# Fitting a nanobody to an HPr domain-containing protein

A protein surface that mixes hydrocarbon with charge poses a problem for any binder. Covering nonpolar side chains releases water and is usually favorable, but covering a charged or polar group carries a cost unless that group finds a new partner. The site considered here, on an HPr domain-containing protein from Enterocloster, is such a mixture, and it is built mostly from helices. The binder is a nanobody of 122 residues. All structures and binding effects described here come from computation, and none has been measured in a laboratory.

Target sequence: MRTRRNAMQYLEIYFKNMEEMVDFVRRANTVEADVDLQFGHILVDAKSIQGVLAMGCGCHAKAVVHSQDPEDLERLKAKA

Starting nanobody: QVQLQESGGGSVQAGGSLTLSCAASGYTDSIILVGWFRQAPGKENEGVAAIFTSNDGTTYADSVKGRFTISRDNAKDTVYLRMNSLKPEDTAIYYCASVQRLPGGGIGPFYWGQGTQVTVSS

Backbone model:
Amino acid sequence: MRTRRNAMQYLEIYFKNMEEMVDFVRRANTVEADVDLQFGHILVDAKSIQGVLAMGCGCHAKAVVHSQDPEDLERLKAKA
Amino acid sequence: QVQLQESGGGSVQAGGSLTLSCAASGYTDSIILVGWFRQAPGKENEGVAAIFTSNDGTTYADSVKGRFTISRDNAKDTVYLRMNSLKPEDTAIYYCASVQRLPGGGIGPFYWGQGTQVTVSS
């Protein structure tokens, strides 16, 4: 119970282009919980379009979802 | 409600320059980002440059860094893409696109202009 309040979910992402980055930010803005994106050692607010696009495309990132709700993670995944 | 109209495309020799314009009208106060994208025949759409309305911050694709510059005018209804040192591989239809903040605070989808052709010959 005690450490689960701070437990997080993670999603590995590759951003091929700027459009994919914007689409991810849009999806992150549908999630009530805080969401961060980690690019190497840099952590940015996943809900900030300026912060995310400043990192550039063609890169890997890890989303850090501040909840244990599986639906929050599913909302972040790209659709086919 | 936002309407985008590109202009400034044309044909130029390699090494030349062009400046594209994107005029925005309608509900422009909701725009948070304006970007330039391009699509060459048989290739995927590629983001080229973007400018943010909050602080005029910019970002560029690696393929155009140092050659292309995105900017806004003082009225903030027109975004420009100054393209220098053009190469044949820059040949594409160039699209202006915007992203708006939605009522209620969300982020809207890209809204696209009609496109303007840029052709760079060797």

Residues are numbered sequentially along each chain, without an antibody numbering scheme. In the starting complex, the nanobody's CDR1 and CDR2 loops meet target residues I49, Q50 and L53, while CDR3 lies against E19, V22, R26 and N29. The framework reaches target K16, M18 and E19.

Each candidate carries one mutation in the nanobody and is compared with the parent sequence, meaning the best design up to that point.

## F52Y

F52, in CDR2, packs against target I49, Q50 and L53. The mutation F52Y adds a hydroxyl to its ring.

By the model, this candidate is less likely to bind, and it has no reliable pose on the target. The hydroxyl may be hard to accommodate among largely nonpolar neighbors, although without a pose this remains an inference.

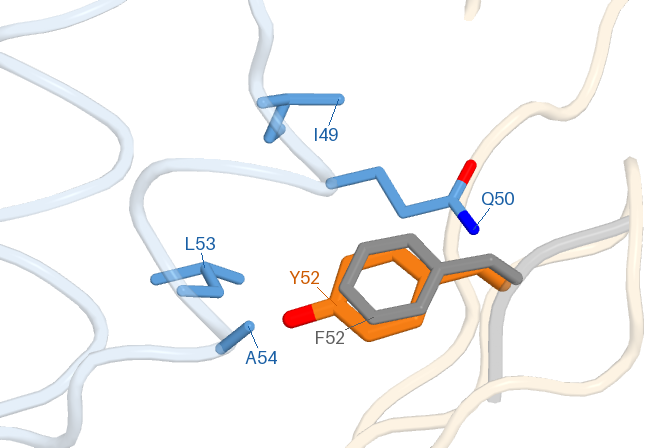
F52Y beside target I49, Q50, L53 and A54, with the old side chain in gray, the new one in orange and target residues in blue. The close-ups each come from a single predicted structure, whose polar contacts are dashed; the text follows the consensus of the predictions, so the two can differ.

## T59S

T59, also in CDR2, forms a hydrogen bond to the backbone of target L53. Serine keeps the hydroxyl and gives up the methyl group.

The model rates T59S as less likely to bind and cannot place it with confidence. Since serine could in principle make the same hydrogen bond, the missing methyl probably matters, for packing or for orienting the side chain.

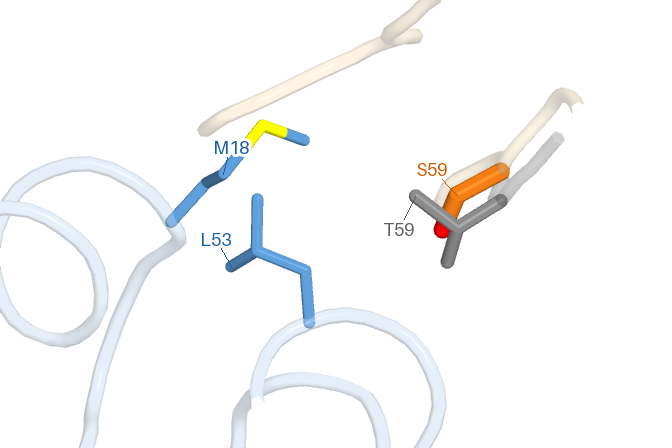
T59S shown with target M18 and L53.

## V99R

V99, in CDR3, rests against target V22. V99R replaces its compact hydrocarbon side chain with a long, positively charged one.

Predicted binding becomes far less likely, and no dependable complex emerges. Arginine probably brings too much bulk and charge to a close contact between two valines.

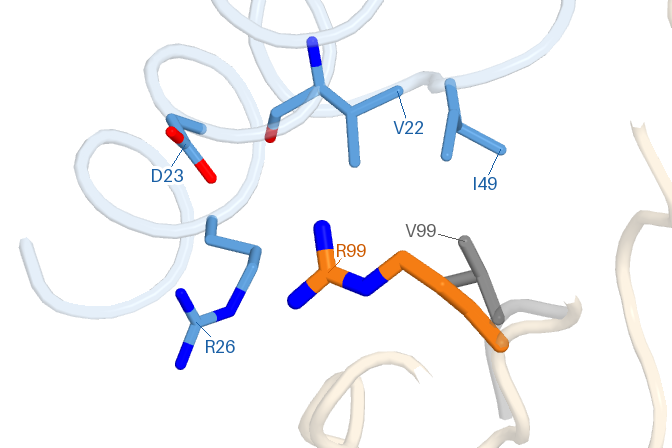
V99R laid onto the earlier design's pose, with target V22, D23, R26 and I49.

## F52N

F52N exchanges the CDR2 ring that covers target I49, Q50 and L53 for a small amide.

This candidate is less likely to bind in the model, which leaves its placement uncertain. Asparagine presumably covers too little of the patch. Together with the tyrosine result, this suggests that the position suits a large side chain without polar groups.

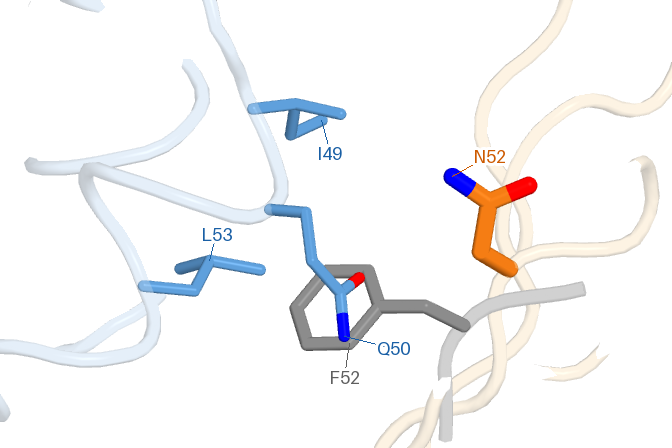
F52N with target I49, Q50 and L53.

## G108Q

G108, in CDR3, hydrogen bonds to target R26 through its backbone. G108Q introduces a neutral, polar side chain where there was none.

The model makes binding less likely and gives no trustworthy pose. Glycine fits tight spaces and adopts backbone angles that other residues find costly, and either property could help the loop reach R26.

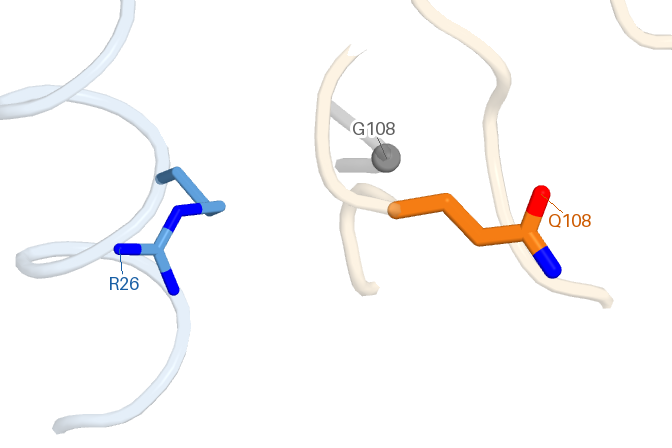
G108Q next to target R26.

## V99T

V99T keeps the branched shape of the CDR3 valine that touches target V22, but turns one methyl into a hydroxyl.

Binding is predicted to be less likely, with no well-defined arrangement of the two proteins. Because size hardly changes, polarity is the likely cause. A preference for hydrocarbon would account for both threonine and arginine here.

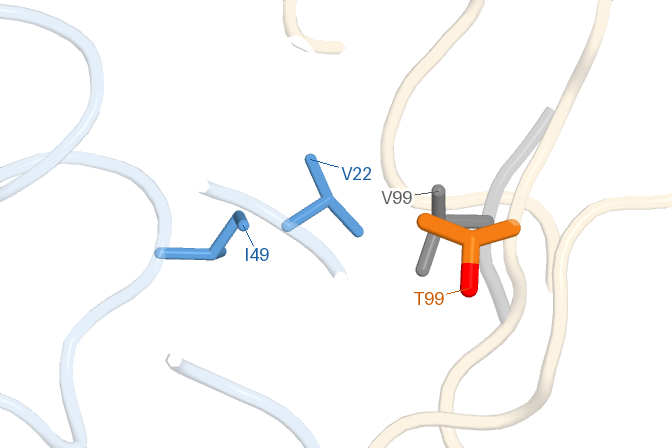
V99T with target V22 and I49.

## G108E

G108E places a negative charge on the CDR3 residue whose backbone bonds to the positively charged target R26.

By the model, the candidate is less likely to bind. Its pose is unresolved, so there is no evidence of a salt bridge. As with glutamine, the cost of replacing glycine seems to outweigh anything the side chain offers.

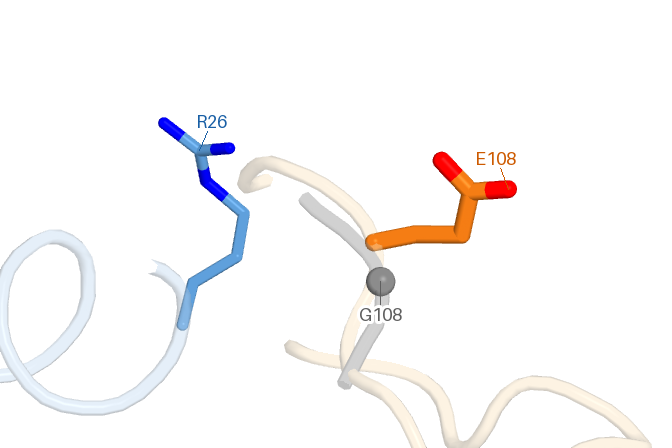
G108E next to target R26.

## T59V

T59V replaces the CDR2 hydroxyl that bonds to the backbone of target L53 with a methyl, leaving the shape nearly unchanged.

The model finds this candidate more likely to bind, and it becomes the parent sequence. V59 loses the hydrogen bond and packs against L53 instead. Serine and valine together suggest that nonpolar contact is worth more here than the hydroxyl. A hydrogen bond often yields little net gain, because both partners must first give up their bonds to water.

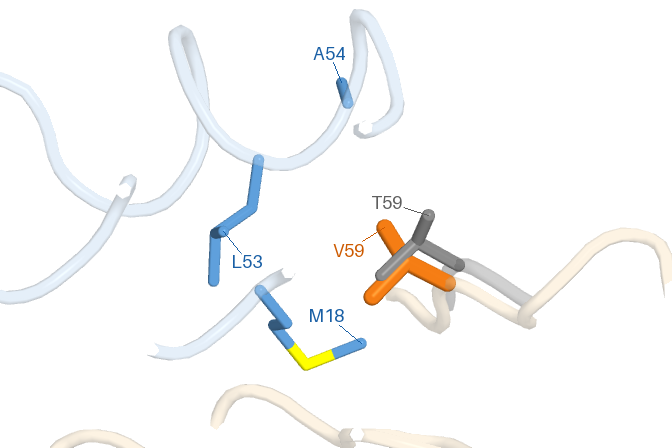
T59V among target M18, L53 and A54.

## I107L

In the new parent sequence, I107 of CDR3 packs against target R26, N29 and I49, and its backbone hydrogen bonds to R26. I107L moves the side chain's branch one carbon farther from the backbone.

The candidate is less likely to bind, according to the model. L107 touches V25, R26 and I49, but the N29 contact and the backbone hydrogen bond are gone. The altered branching probably shifts the loop, and the new contact with V25 does not appear to compensate.

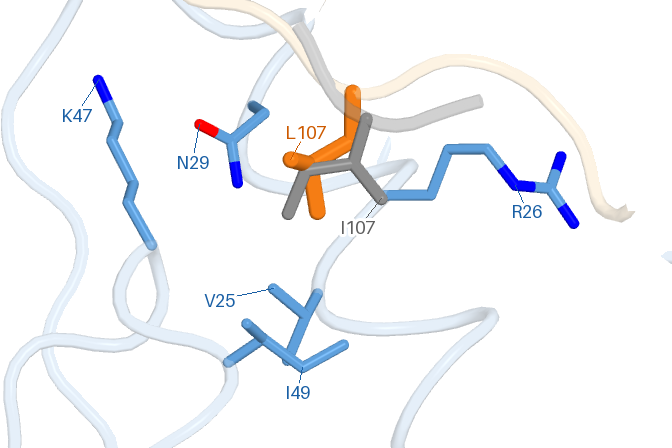
I107L with target V25, R26, N29, K47 and I49.

## F110Q

F110, in CDR3, lies against target E19 and V22. F110Q substitutes a flexible amide side chain for the aromatic ring.

Modelled binding is far less likely, and the nanobody has no convincing position on the target. Although E19 is charged, the ring probably provides nonpolar cover for V22 and for the methylene groups of E19, which glutamine supplies poorly.

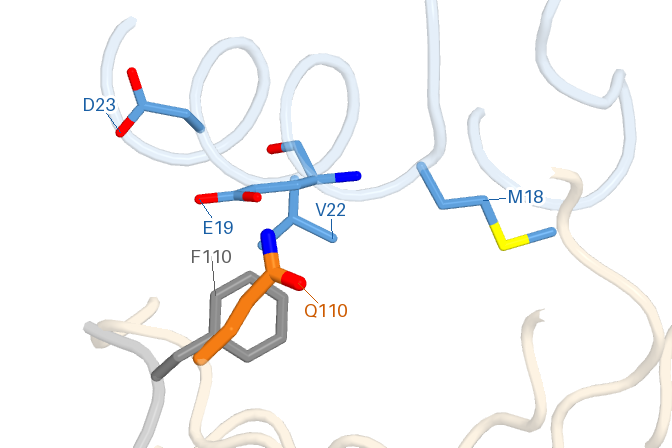
F110Q with target M18, E19, V22 and D23.

## F110L

F110L changes the same ring, which contacts target E19 and V22, to a smaller side chain that is still nonpolar.

This candidate is more likely to bind, by the model, and the mutation is carried forward alongside T59V. L110 retains both contacts. Elsewhere, nanobody V99 gains a contact with target I49 while nanobody I107 loses its own, suggesting that CDR3 settles a little differently. Position 110 seems to need hydrophobic character but not an aromatic ring.

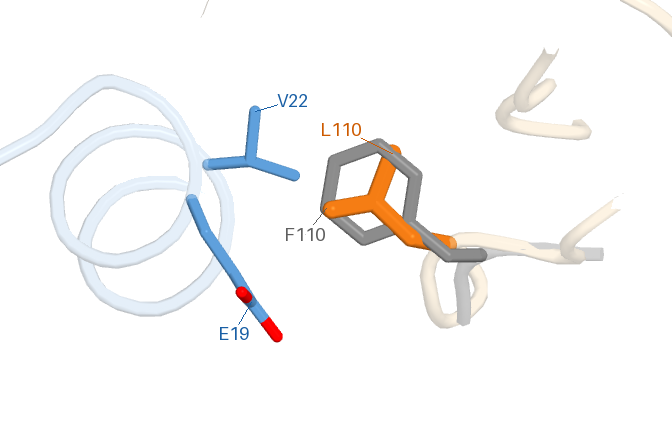
F110L against target E19 and V22.

## G108R

G108R puts a long, positive side chain on the CDR3 glycine that bonds to target R26.

The model judges binding far less likely and settles on no clear pose. Glutamine, glutamate and arginine all fare worse than glycine, which points to a constraint on space or backbone shape. Repulsion from R26 may explain the larger penalty for arginine.

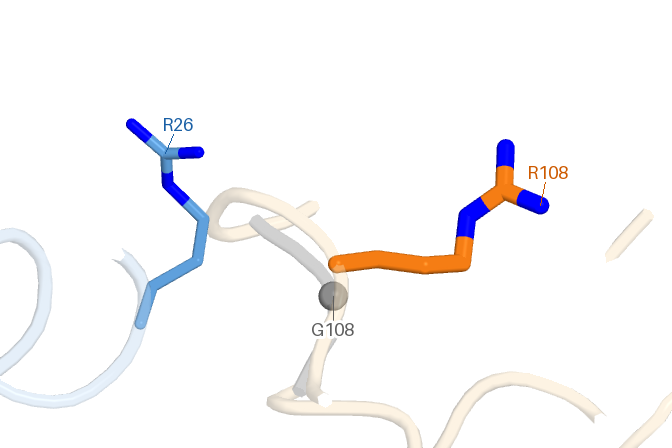
G108R next to target R26.

## I107V

I107 now packs against target R26 and N29 and retains its backbone bond to R26. I107V shortens it by one carbon while keeping the branch next to the backbone.

In the model, the candidate is about as likely to bind as the parent sequence, which keeps its isoleucine. V107 still packs against R26 and N29, though the hydrogen bond is not seen. Losing that bond therefore cannot by itself explain the leucine result, and the position of the branch may matter more.

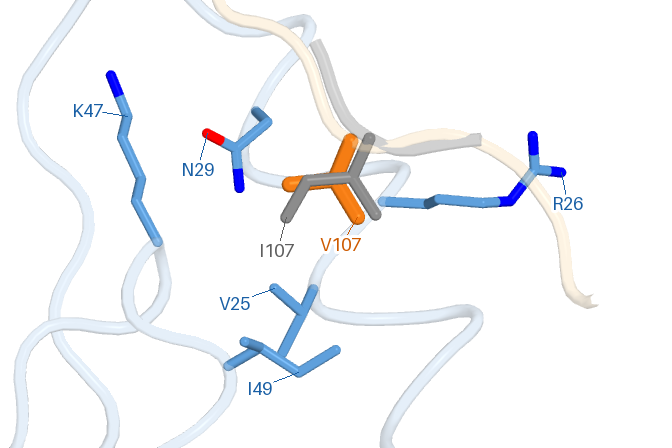
I107V with target V25, R26, N29, K47 and I49.

## P109V

P109, in CDR3, packs against target R26. P109V keeps a small hydrocarbon side chain but removes the ring that restrains the backbone.

Binding is computed to be far less likely, with no credible pose. Valine is similarly nonpolar, so proline's contribution is probably structural: it may hold the neighboring residues in shape against R26.

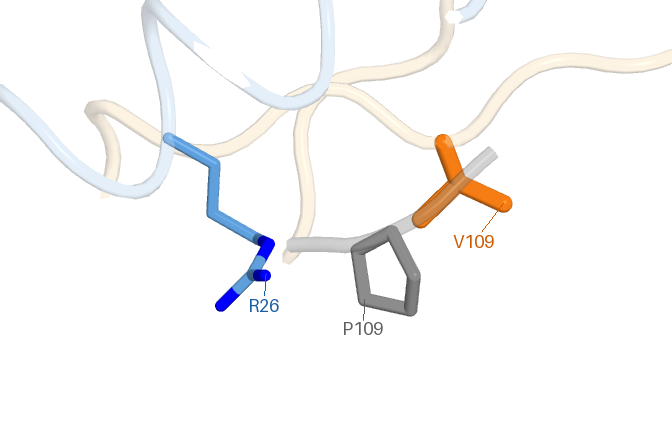
P109V next to target R26.

## I107D

I107D places a short, acidic side chain at the CDR3 position that contacts target R26 and N29.

By the model, this candidate is far less likely to bind, and its orientation on the target is undetermined. A nearby arginine does not guarantee a salt bridge. Aspartate probably sacrifices the packing of isoleucine while adding a charge that is costly to remove from water.

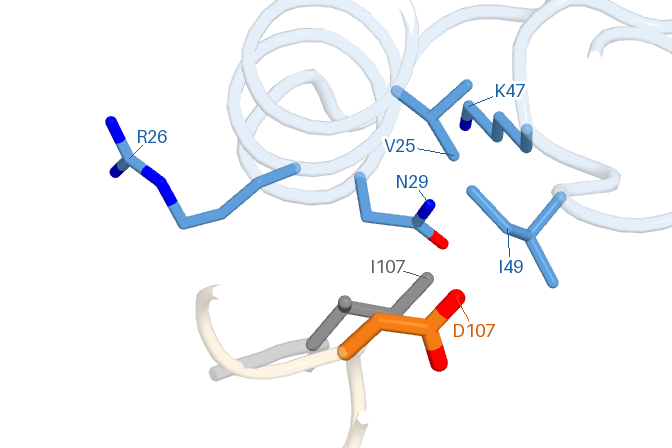
I107D with target V25, R26, N29, K47 and I49.

## G106L

G106, in CDR3, makes no consistent contact with the target. G106L gives it a sizable hydrophobic side chain.

The model favors this candidate as more likely to bind, so L106 joins V59 and L110 in the parent sequence. The leucine packs against target T30, apparently extending the interface along the helix that carries R26 and N29. Two glycines in one loop can thus respond very differently to replacement.

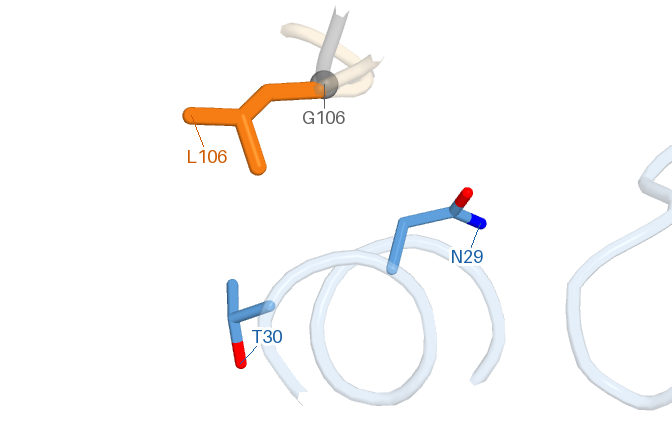
G106L near target N29 and T30.

## I107S

I107S puts a small, uncharged, polar residue in place of the isoleucine that packs against target R26 and N29.

The prediction is that binding becomes far less likely, and no pose can be assigned with confidence. Serine shows that a large penalty can arise here without a charge. Across all the substitutions at 107, the simplest reading is a need for hydrocarbon that branches close to the backbone.

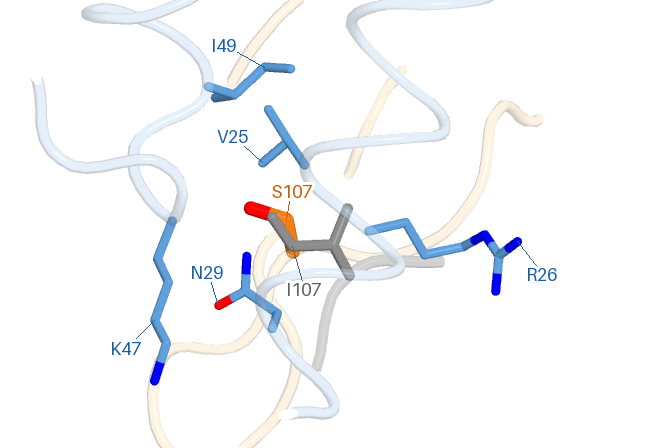
I107S with target V25, R26, N29, K47 and I49.

## L33M

L33, in CDR1, packs against target I49. L33M replaces it with an unbranched, more flexible side chain of similar size.

The candidate is more likely to bind, by the model, and the mutation is kept. M33 touches the same residue, so the contacts alone do not explain the gain. Methionine may simply conform more closely to the surface around I49.

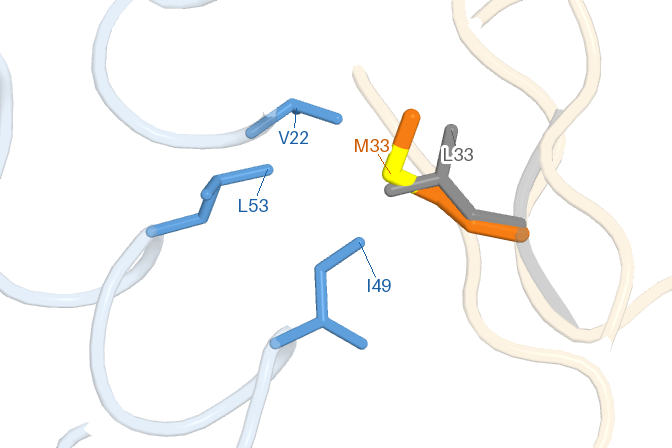
L33M with target V22, I49 and L53.

## The resulting design and its site

The best design combines L33M, T59V, G106L and F110L. By the model, it is far more likely to bind than the starting nanobody, and its interface is predicted with confidence.

Final nanobody: QVQLQESGGGSVQAGGSLTLSCAASGYTDSIIMVGWFRQAPGKENEGVAAIFTSNDGTVYADSVKGRFTISRDNAKDTVYLRMNSLKPEDTAIYYCASVQRLPGGLIGPLYWGQGTQVTVSS

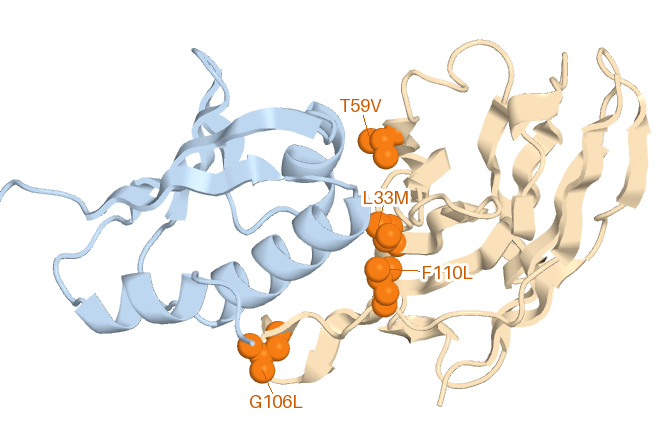
The whole final complex, with the target in pale blue, the nanobody in pale orange and the side chains that differ from the start as orange spheres.

The predictions favor closely fitted nonpolar side chains across this site. Target I49, L53 and A54 form one patch, covered by nanobody M33, F52, V59 and V99. Here the preferred residues are a flexible methionine at 33, an unsubstituted ring at 52 and small, branched hydrocarbons at 59 and 99. Along the helix running through target E19, V22, R26, N29 and T30, the predictions favor leucine at 106 and 110, and isoleucine or valine at 107. Glycine at 108 and proline at 109 are best preserved, probably because they shape the backbone that meets R26.

The modelled interface also includes a salt bridge from nanobody E44 to target K16, a hydrogen bond from nanobody N55 to target Q50, and packing of nanobody F37 against target M18. These positions were not varied, so their importance is untested.

The changes to avoid, by these predictions, are polar or charged groups at the packing positions, leucine at 107, and loss of the glycine and proline beside R26. Even next to the target's charged residues, the model favors hydrocarbon packing and backbone hydrogen bonds over the added charges that were tried.